Student: The target is TusB, a sulfurtransferase complex subunit from Marinobacter: MTSLHTLHILNKTPGHPRSAACMEALRPGDALLLTENAVLALATSGCRGINIPVYALMPDVKARGLEQNAGEAALVSYPDMVDLTARAQHIISW

The starting binder is a nanobody: QVQLQESGGGLVQAGGSLRLSCTASGRTGNLLGMGWFRQAPGKEREFVATVRYLPRGTDYADSVKGRFTISRDNAKNTVYLQMNSLKPEDTAVYYCAAITYASYGDEEKYKYWGQGTQVTVSS

Modelled complex:
């Protein structure tokens, strides 16, 4: 049974207008996947208070030295990301 | 935060079977897997088995392959360890653990841990 309505994939820095739009669009039943420069949100308060699952692409986190900043976020591999996209009913790329 | 509660431990004769259960509660949506570690008195804790959620799969320590089976009940946030053909060497405290990092055999990457349940296998 799929439990994932919308997977939001974000690749913009925390200060980018698309990042703000993404955060505003999150709804219960969705998940957030941080990729590329969006993983910088782990080093800020930008991920605090998010009540849906938050994932971050592990290669991007490692490349930026942010592994210790993950907090409650799940650090996923590329195969994990493929599985997430396959399970989601809808995908929004920001 | 995720809380883990083990159950099902006890005393069993060599060759017997036990089934361990671990239930996760709290903010479980970020978990990538759950598994079992064990620690015999005076020894380092060692990996036993894990179930991966993404992509789905299982991993076992060589010492338990063919005898132990790990499974998941998604509806109950519960993982089971079926332990068959038990040996005195399997005597240990068994700990349930949950991971949010895609490195499932690596004990140091498991973030959440249960209190442990004792399994004693008599000869």
């Amino acid at each position: 049974m799929t439990s994932l309505h919308t997977l939001h994939i974000l690749n913009k820095t925390p200060g980018h207008p698309r990042s703000a739009a993404c955060m505003e669009a999150l709804r219960p039943g969705d998940a957030l996947l941080l990729t590329e420069n969006a993983v910088l949100a782990l080093a800020t308060s930008g991920c605090r208070g998010i009540n849906i699952p938050v994932y971050a692409l592990m290669p991007d986190v490692k490349a930026r030295g942010l592994e210790q900043n993950a907090g409650e976020a799940a650090l996923v591999s590329y195969p994990d990301m493929v599985d997430l996209t396959a399970r989601a009913q809808h995908i929004i790329s920001w | 935060q995720v809380q883990l509660q083990e159950s099902g431990g006890g005393l069993v004769q060599a060759g017997g079977s036990l089934r361990l259960s671990c239930t996760a509660s709290g903010r479980t949506g970020n978990l990538l897997g759950m598994g079992w570690f064990r620690q015999a008195p005076g020894k380092e804790r060692e990996f036993v088995a894990t179930v991966r959620y993404l992509p789905r799969g299982t991993d076992y320590a060589d010492s338990v392959k063919g005898r132990f089976t790990i499974s998941r009940d998604n509806a109950k946030n519960t993982v089971y360890l079926q332990m068959n053909s038990l040996k005195p060497e399997d005597t240990a405290v068994y700990y349930c653990a949950a991971i949010t990092y895609a490195s499932y055999g690596d004990e140091e990457k498991y973030k959440y841990w249960g209190q442990g349940t004792q399994v004693t296998v008599s000869s």

How does it sit on the target?

Tutor: The structures and binding outcomes here are computed estimates, and none has been measured. Numbering is sequential, not by an antibody scheme. The binder's CDR1 hydrogen-bonds to the target backbone around Ile50 and Val54, CDR2 rests on the target helix bearing Asp80 and Leu84, and CDR3 pairs with the target strand at Leu75.

Student: Would you expect Ala102Pro in the binder to destabilise the complex?

Tutor: Yes, it is likely to be greatly destabilised. Ala102 in CDR3 shares a backbone hydrogen bond with target Leu75, and with proline no reliable pose emerges. Proline lacks an amide hydrogen and restricts the backbone, which probably spoils the strand pairing.

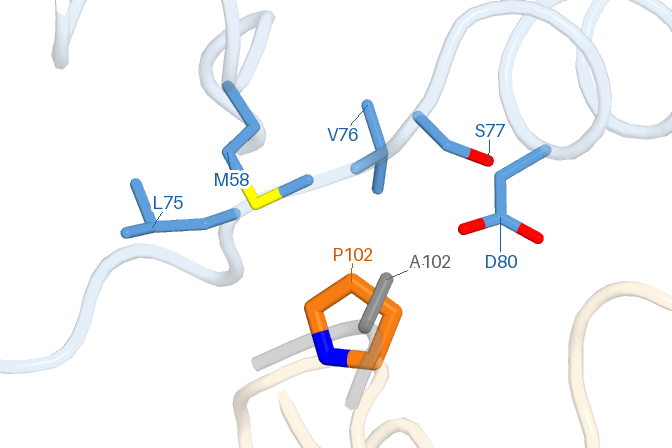
Ala102Pro near target Leu75, Val76 and Ser77, with the old side chain gray, the new one orange and target residues blue. Throughout, dashed lines are the polar contacts of just the one model drawn; the text follows the consensus of the predictions, so the two can differ.

Student: Would Tyr112Leu hurt the binder's grip?

Tutor: Yes, predicted binding weakens sharply. Tyr112 in CDR3 hydrogen-bonds to target Glu72, which leucine's side chain cannot do. The variant cannot be placed with confidence, so it is unclear whether that bond or the ring's support of the loop matters.

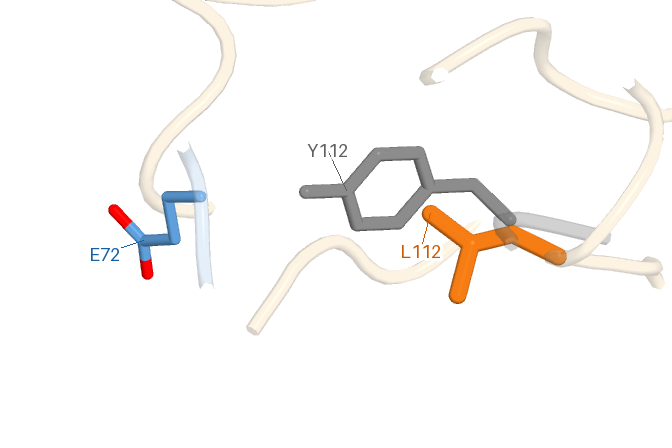
Tyr112Leu beside target Glu72.

Student: In what direction, if any, would Arg27Ile with Tyr112Leu move binding?

Tutor: Far downward, in the prediction. Arg27 in CDR1 hydrogen-bonds to the backbone of target Ile50 and Ile52, and Tyr112 to target Glu72, while the double mutant has no dependable pose. Tyr112Leu is already damaging alone, so Arg27Ile cannot be judged.

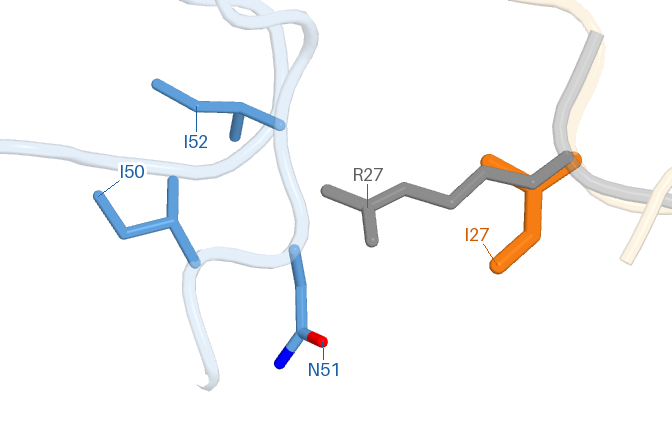
Arg27Ile, overlaid on the earlier pose, near target Ile50, Asn51 and Ile52.

Student: Judge Gly29Phe: does binding drop?

Tutor: No, predicted binding climbs. Gly29 in CDR1 offers a backbone hydrogen bond to target Tyr55, whereas phenylalanine lies against target Asn51, Ile52 and Pro53, plausibly burying more surface. Binder Arg27 trades its bond to target Ile52 for one to Asn51 and gains a salt bridge to target Glu72, which loses its bond to binder Tyr112. This becomes the current lead.

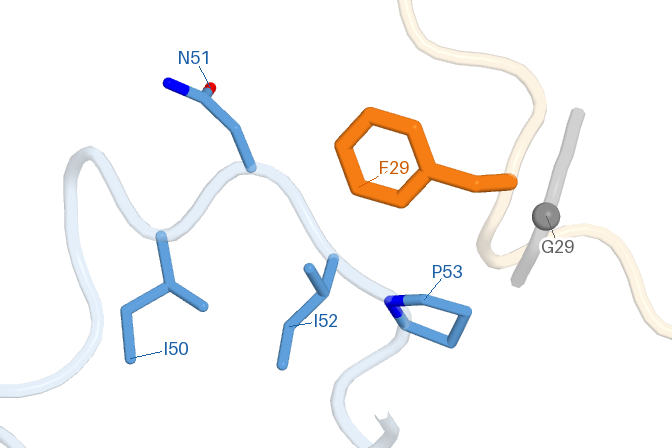
Gly29Phe beside target Asn51, Ile52 and Pro53.

Student: Is Asn30Lys expected to increase affinity?

Tutor: No, a large decrease is expected. Asn30 in CDR1 hydrogen-bonds to the backbone of target Val54 and Glu72, and lysine leaves no convincing binding mode. A long, charged chain probably cannot reproduce the short amide's geometry.

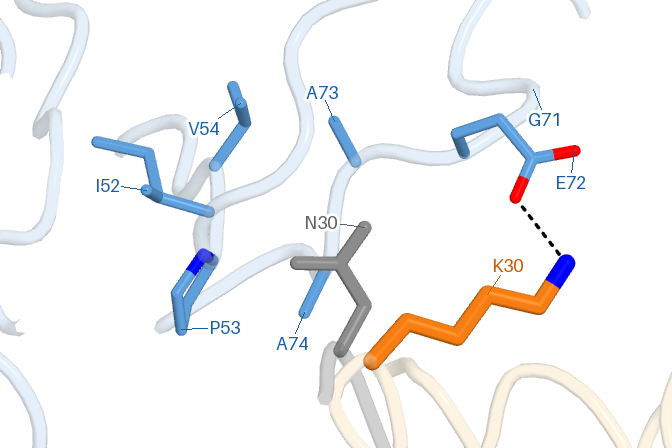
Asn30Lys among target Val54, Glu72 and Ala73.

Student: Does the binder bind better with Leu54Lys?

Tutor: No, it is predicted to bind far worse. Leu54 in CDR2 nestles against target Asp80, Asp83, Leu84 and Arg87; with lysine the placement becomes uncertain. Despite the nearby acids, this spot seems to need a nonpolar side chain.

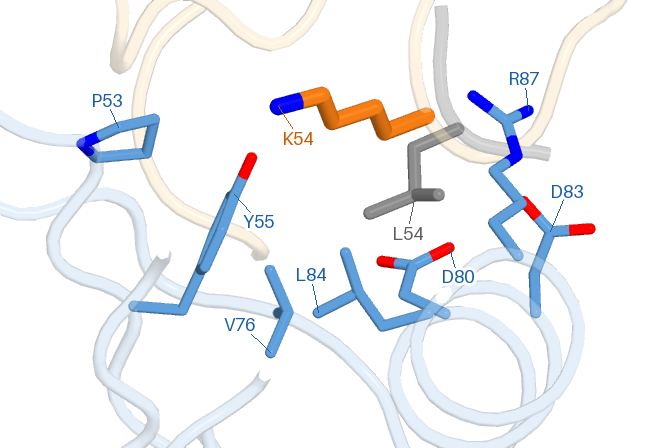
Leu54Lys, overlaid on the earlier pose, near target Asp80, Leu84 and Arg87.

Student: Would you expect Tyr101Phe to destabilise the complex?

Tutor: Yes, it is likely destabilised. This CDR3 ring still meets target Met58, Glu67 and Leu75, but the hydrogen bond to Glu67 goes with the hydroxyl, which probably explains the loss. Binder Thr100 also loses contact with target Ala74.

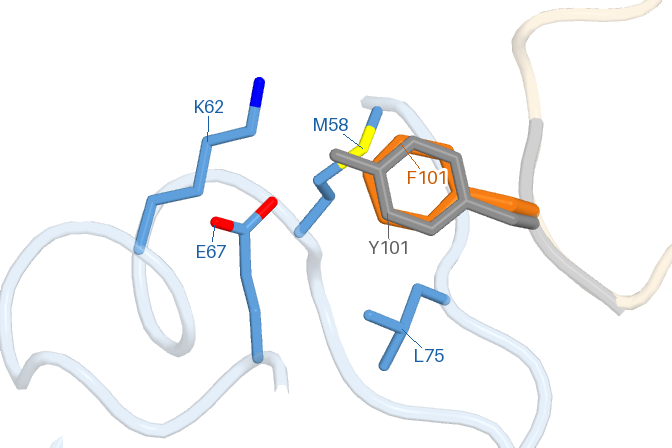
Tyr101Phe among target Met58, Glu67 and Leu75.

Student: Would Leu32Ile hurt the grip?

Tutor: No, the modelled grip improves, and the mutation joins the current lead. Leu32 in CDR1 touches target Tyr55, Ala74 and Val76, while isoleucine keeps only Val76. The contacts do not explain the gain, though branching nearer the backbone might steady the loop.

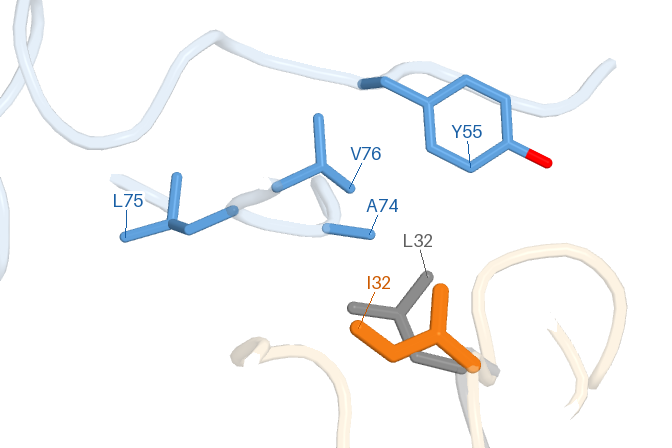
Leu32Ile near target Tyr55, Ala74 and Val76.

Student: Which way, if any, would Tyr53Phe with Pro55Ala move binding?

Tutor: Strongly upward, by the prediction, and both CDR2 mutations enter the current lead. Tyr53 has a backbone hydrogen bond to target Arg87, which phenylalanine only grazes. Pro55 leans on target Asp83, while alanine settles against target Pro79 and Asp80, its backbone hydrogen-bonding to the latter. Binder Leu54 trades target Asp83 for Val76, and binder Ile32 and Ala102 gain target Tyr55 and Ser77 respectively. Removing proline may let the loop seat better, but this step cannot divide the credit.

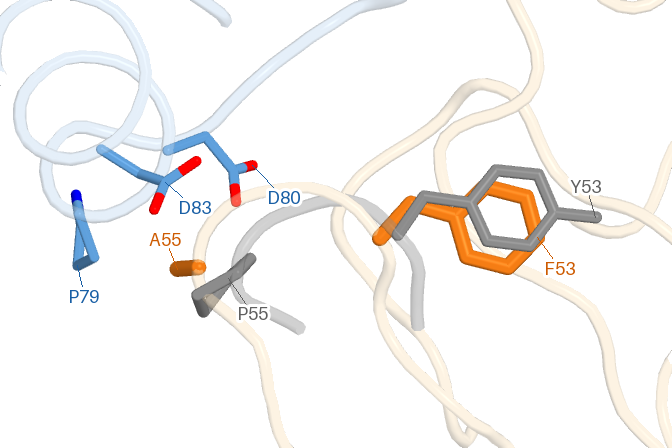
Pro55Ala and Tyr53Phe with target Pro79, Asp80 and Asp83.

Student: Judge Leu54Arg: does binding drop?

Tutor: Yes, computed binding drops steeply. Leu54 now sits among target Tyr55, Val76, Asp80 and Leu84, and arginine yields no trustworthy pose. As with lysine, the likely problem is a charge in a mostly hydrophobic patch.

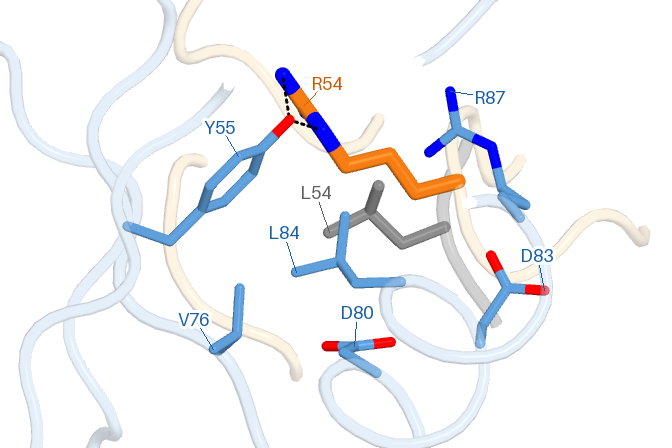
Leu54Arg among target Tyr55, Val76, Asp80 and Leu84.

Student: Is Arg56Tyr expected to increase affinity?

Tutor: No, little change is expected. Arg56 in CDR2 only brushes target Asp83, and tyrosine makes no lasting contact, so the position seems peripheral. Binder Ala55 loses its packing against target Asp80 at no clear cost. The current lead keeps arginine.

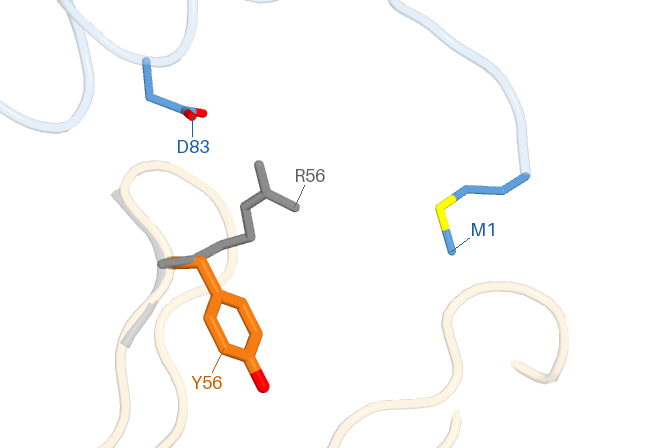
Arg56Tyr with target Met1 and Asp83.

Student: Does the binder bind better with Ala55Leu?

Tutor: No, about the same in the prediction, so alanine stays. Leucine keeps target Pro79 and Asp80 and adds Asp83, but the backbone hydrogen bond goes, as does binder Ala102's contact with target Ser77. Apparently neither small size nor that bond is essential here.

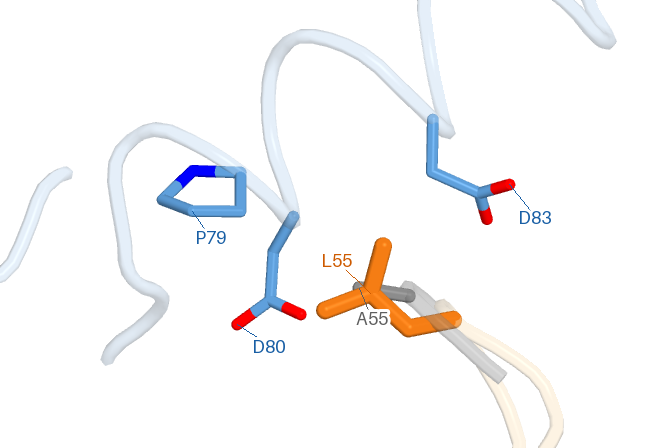
Ala55Leu beside target Pro79, Asp80 and Asp83.

Student: Would you expect Asn30Ile with Phe53Tyr to destabilise the complex?

Tutor: Yes, it is likely destabilised severely. Isoleucine loses Asn30's bonds to the backbone of target Val54 and Glu72, and only skims target Glu72 and Ala74. Tyr53 regains its backbone bond to target Arg87, while binder Leu54 loses target Val76. The missing amide is the natural suspect, though this step alone cannot separate the mutations.

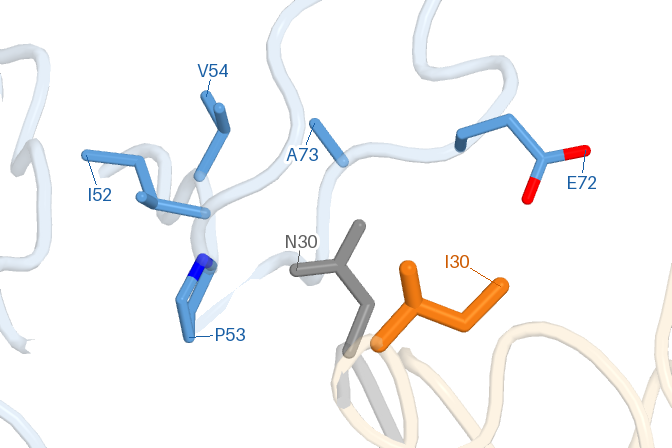
Asn30Ile near target Val54, Glu72 and Ala73.

Student: Would Asn30Arg hurt the grip?

Tutor: Yes, it is predicted to weaken binding. Arginine bonds to the backbone of target Gly71 and Glu72 and forms a salt bridge with Glu72, but gives up target Val54. Binder Arg27 loses its bond to target Ile50 and its packing against Glu72, and binder Phe29 loses target Asn51. The new charge pair seems not to repay the disturbance to CDR1.

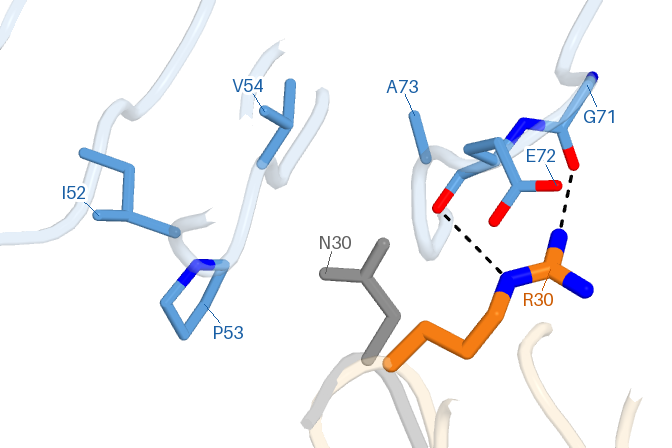
Asn30Arg near target Val54, Gly71 and Glu72.

Student: In what direction, if any, would Phe29Ser move binding?

Tutor: Downward, as modelled. The ring's packing against target Asn51, Ile52 and Pro53 gives way to faint contact with target Pro53 and Tyr55. Binder Arg27, Asn30 and Ile32 each lose a contact too, although binder Ala102 gains target Met58. Serine is probably too small to cover this surface.

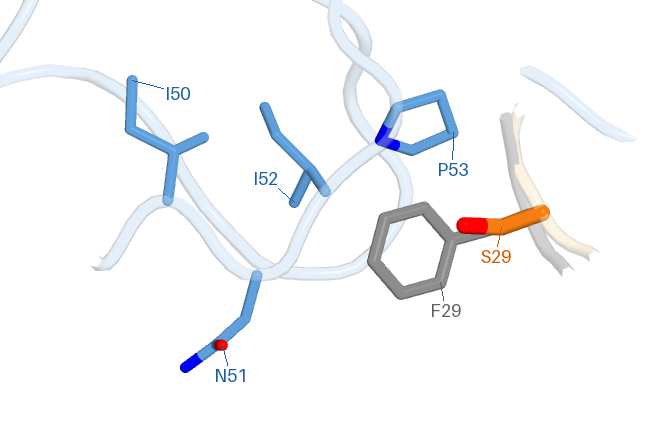
Phe29Ser beside target Asn51, Ile52 and Pro53.

Student: Judge Phe53Tyr alone: does binding drop?

Tutor: No, predicted binding holds steady, and the current lead keeps phenylalanine. Glancing contact with target Arg87 becomes a backbone hydrogen bond again, without evident benefit. This points to Pro55Ala as the source of the earlier paired gain, and Asn30Ile as the source of the paired loss.

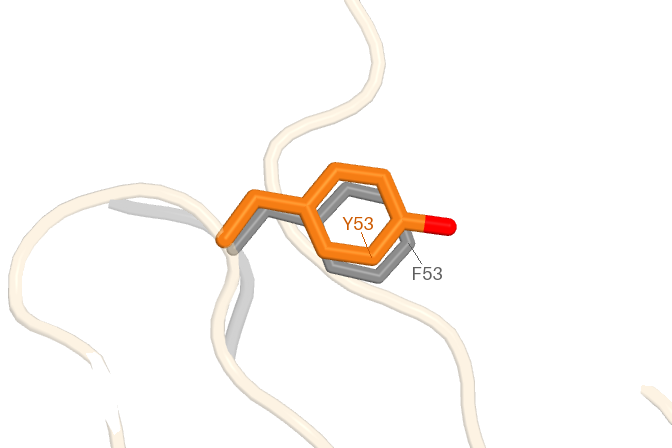
Phe53Tyr, with no target residue close enough to be drawn.

Student: Is Phe29Gly with Ala55Arg expected to increase affinity?

Tutor: No, a decrease is expected. Glycine gives up the ring's packing and hardly reaches target Pro53 and Tyr55, while binder Arg27 loses its bond to target Asn51 and its packing against Glu72. Arg55 keeps target Pro79 and the backbone bond to Asp80, but no longer rests against that aspartate. Losing the ring fits the other results at binder position 29, but arginine's share is unknown.

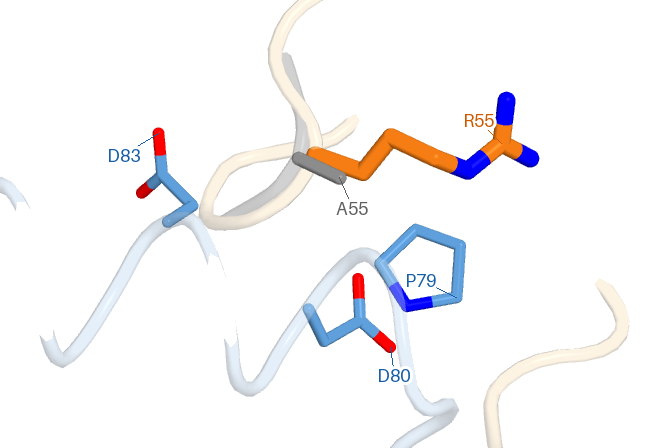
Ala55Arg beside target Pro79, Asp80 and Asp83.

Student: Which design comes out best overall?

Tutor: The one carrying Gly29Phe, Leu32Ile, Tyr53Phe and Pro55Ala, which has a confidently modelled interface and is predicted to bind far better than the start: QVQLQESGGGLVQAGGSLRLSCTASGRTFNLIGMGWFRQAPGKEREFVATVRFLARGTDYADSVKGRFTISRDNAKNTVYLQMNSLKPEDTAVYYCAAITYASYGDEEKYKYWGQGTQVTVSS

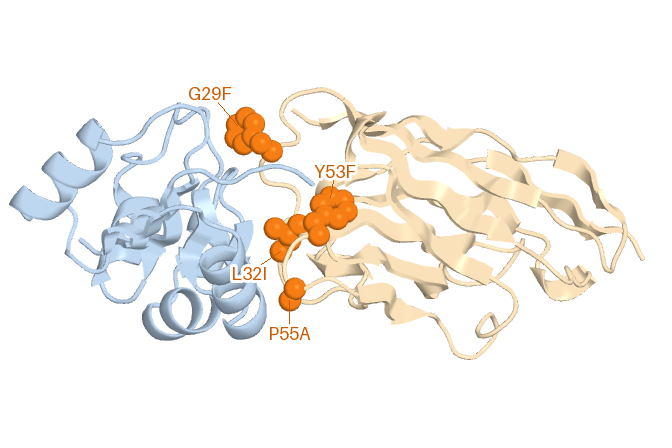
The whole final complex, target pale blue and binder pale orange, with side chains that differ from the start as orange spheres.

Student: So what does this target want from a binder?

Tutor: In CDR1, the predictions favor phenylalanine at 29 against target Asn51 to Pro53, asparagine at 30 bridging the backbone of target Val54 and Glu72, and isoleucine at 32 on target Val76. In CDR2, they favor leucine at 54 in the patch of target Tyr55, Val76 and Leu84, and alanine or leucine at 55 against the helix, while 53 and 56 tolerate the swaps tried. In CDR3, they favor backbone pairing from Thr100 and Ala102 to target Leu75, Tyr101 with its hydroxyl on target Glu67, and keeping Tyr112, even though its bond to the target is gone.

They argue against proline at binder position 102 and probably 55, positive charge at 54, a tiny residue at 29, and trading Asn30 for a longer or nonpolar side chain.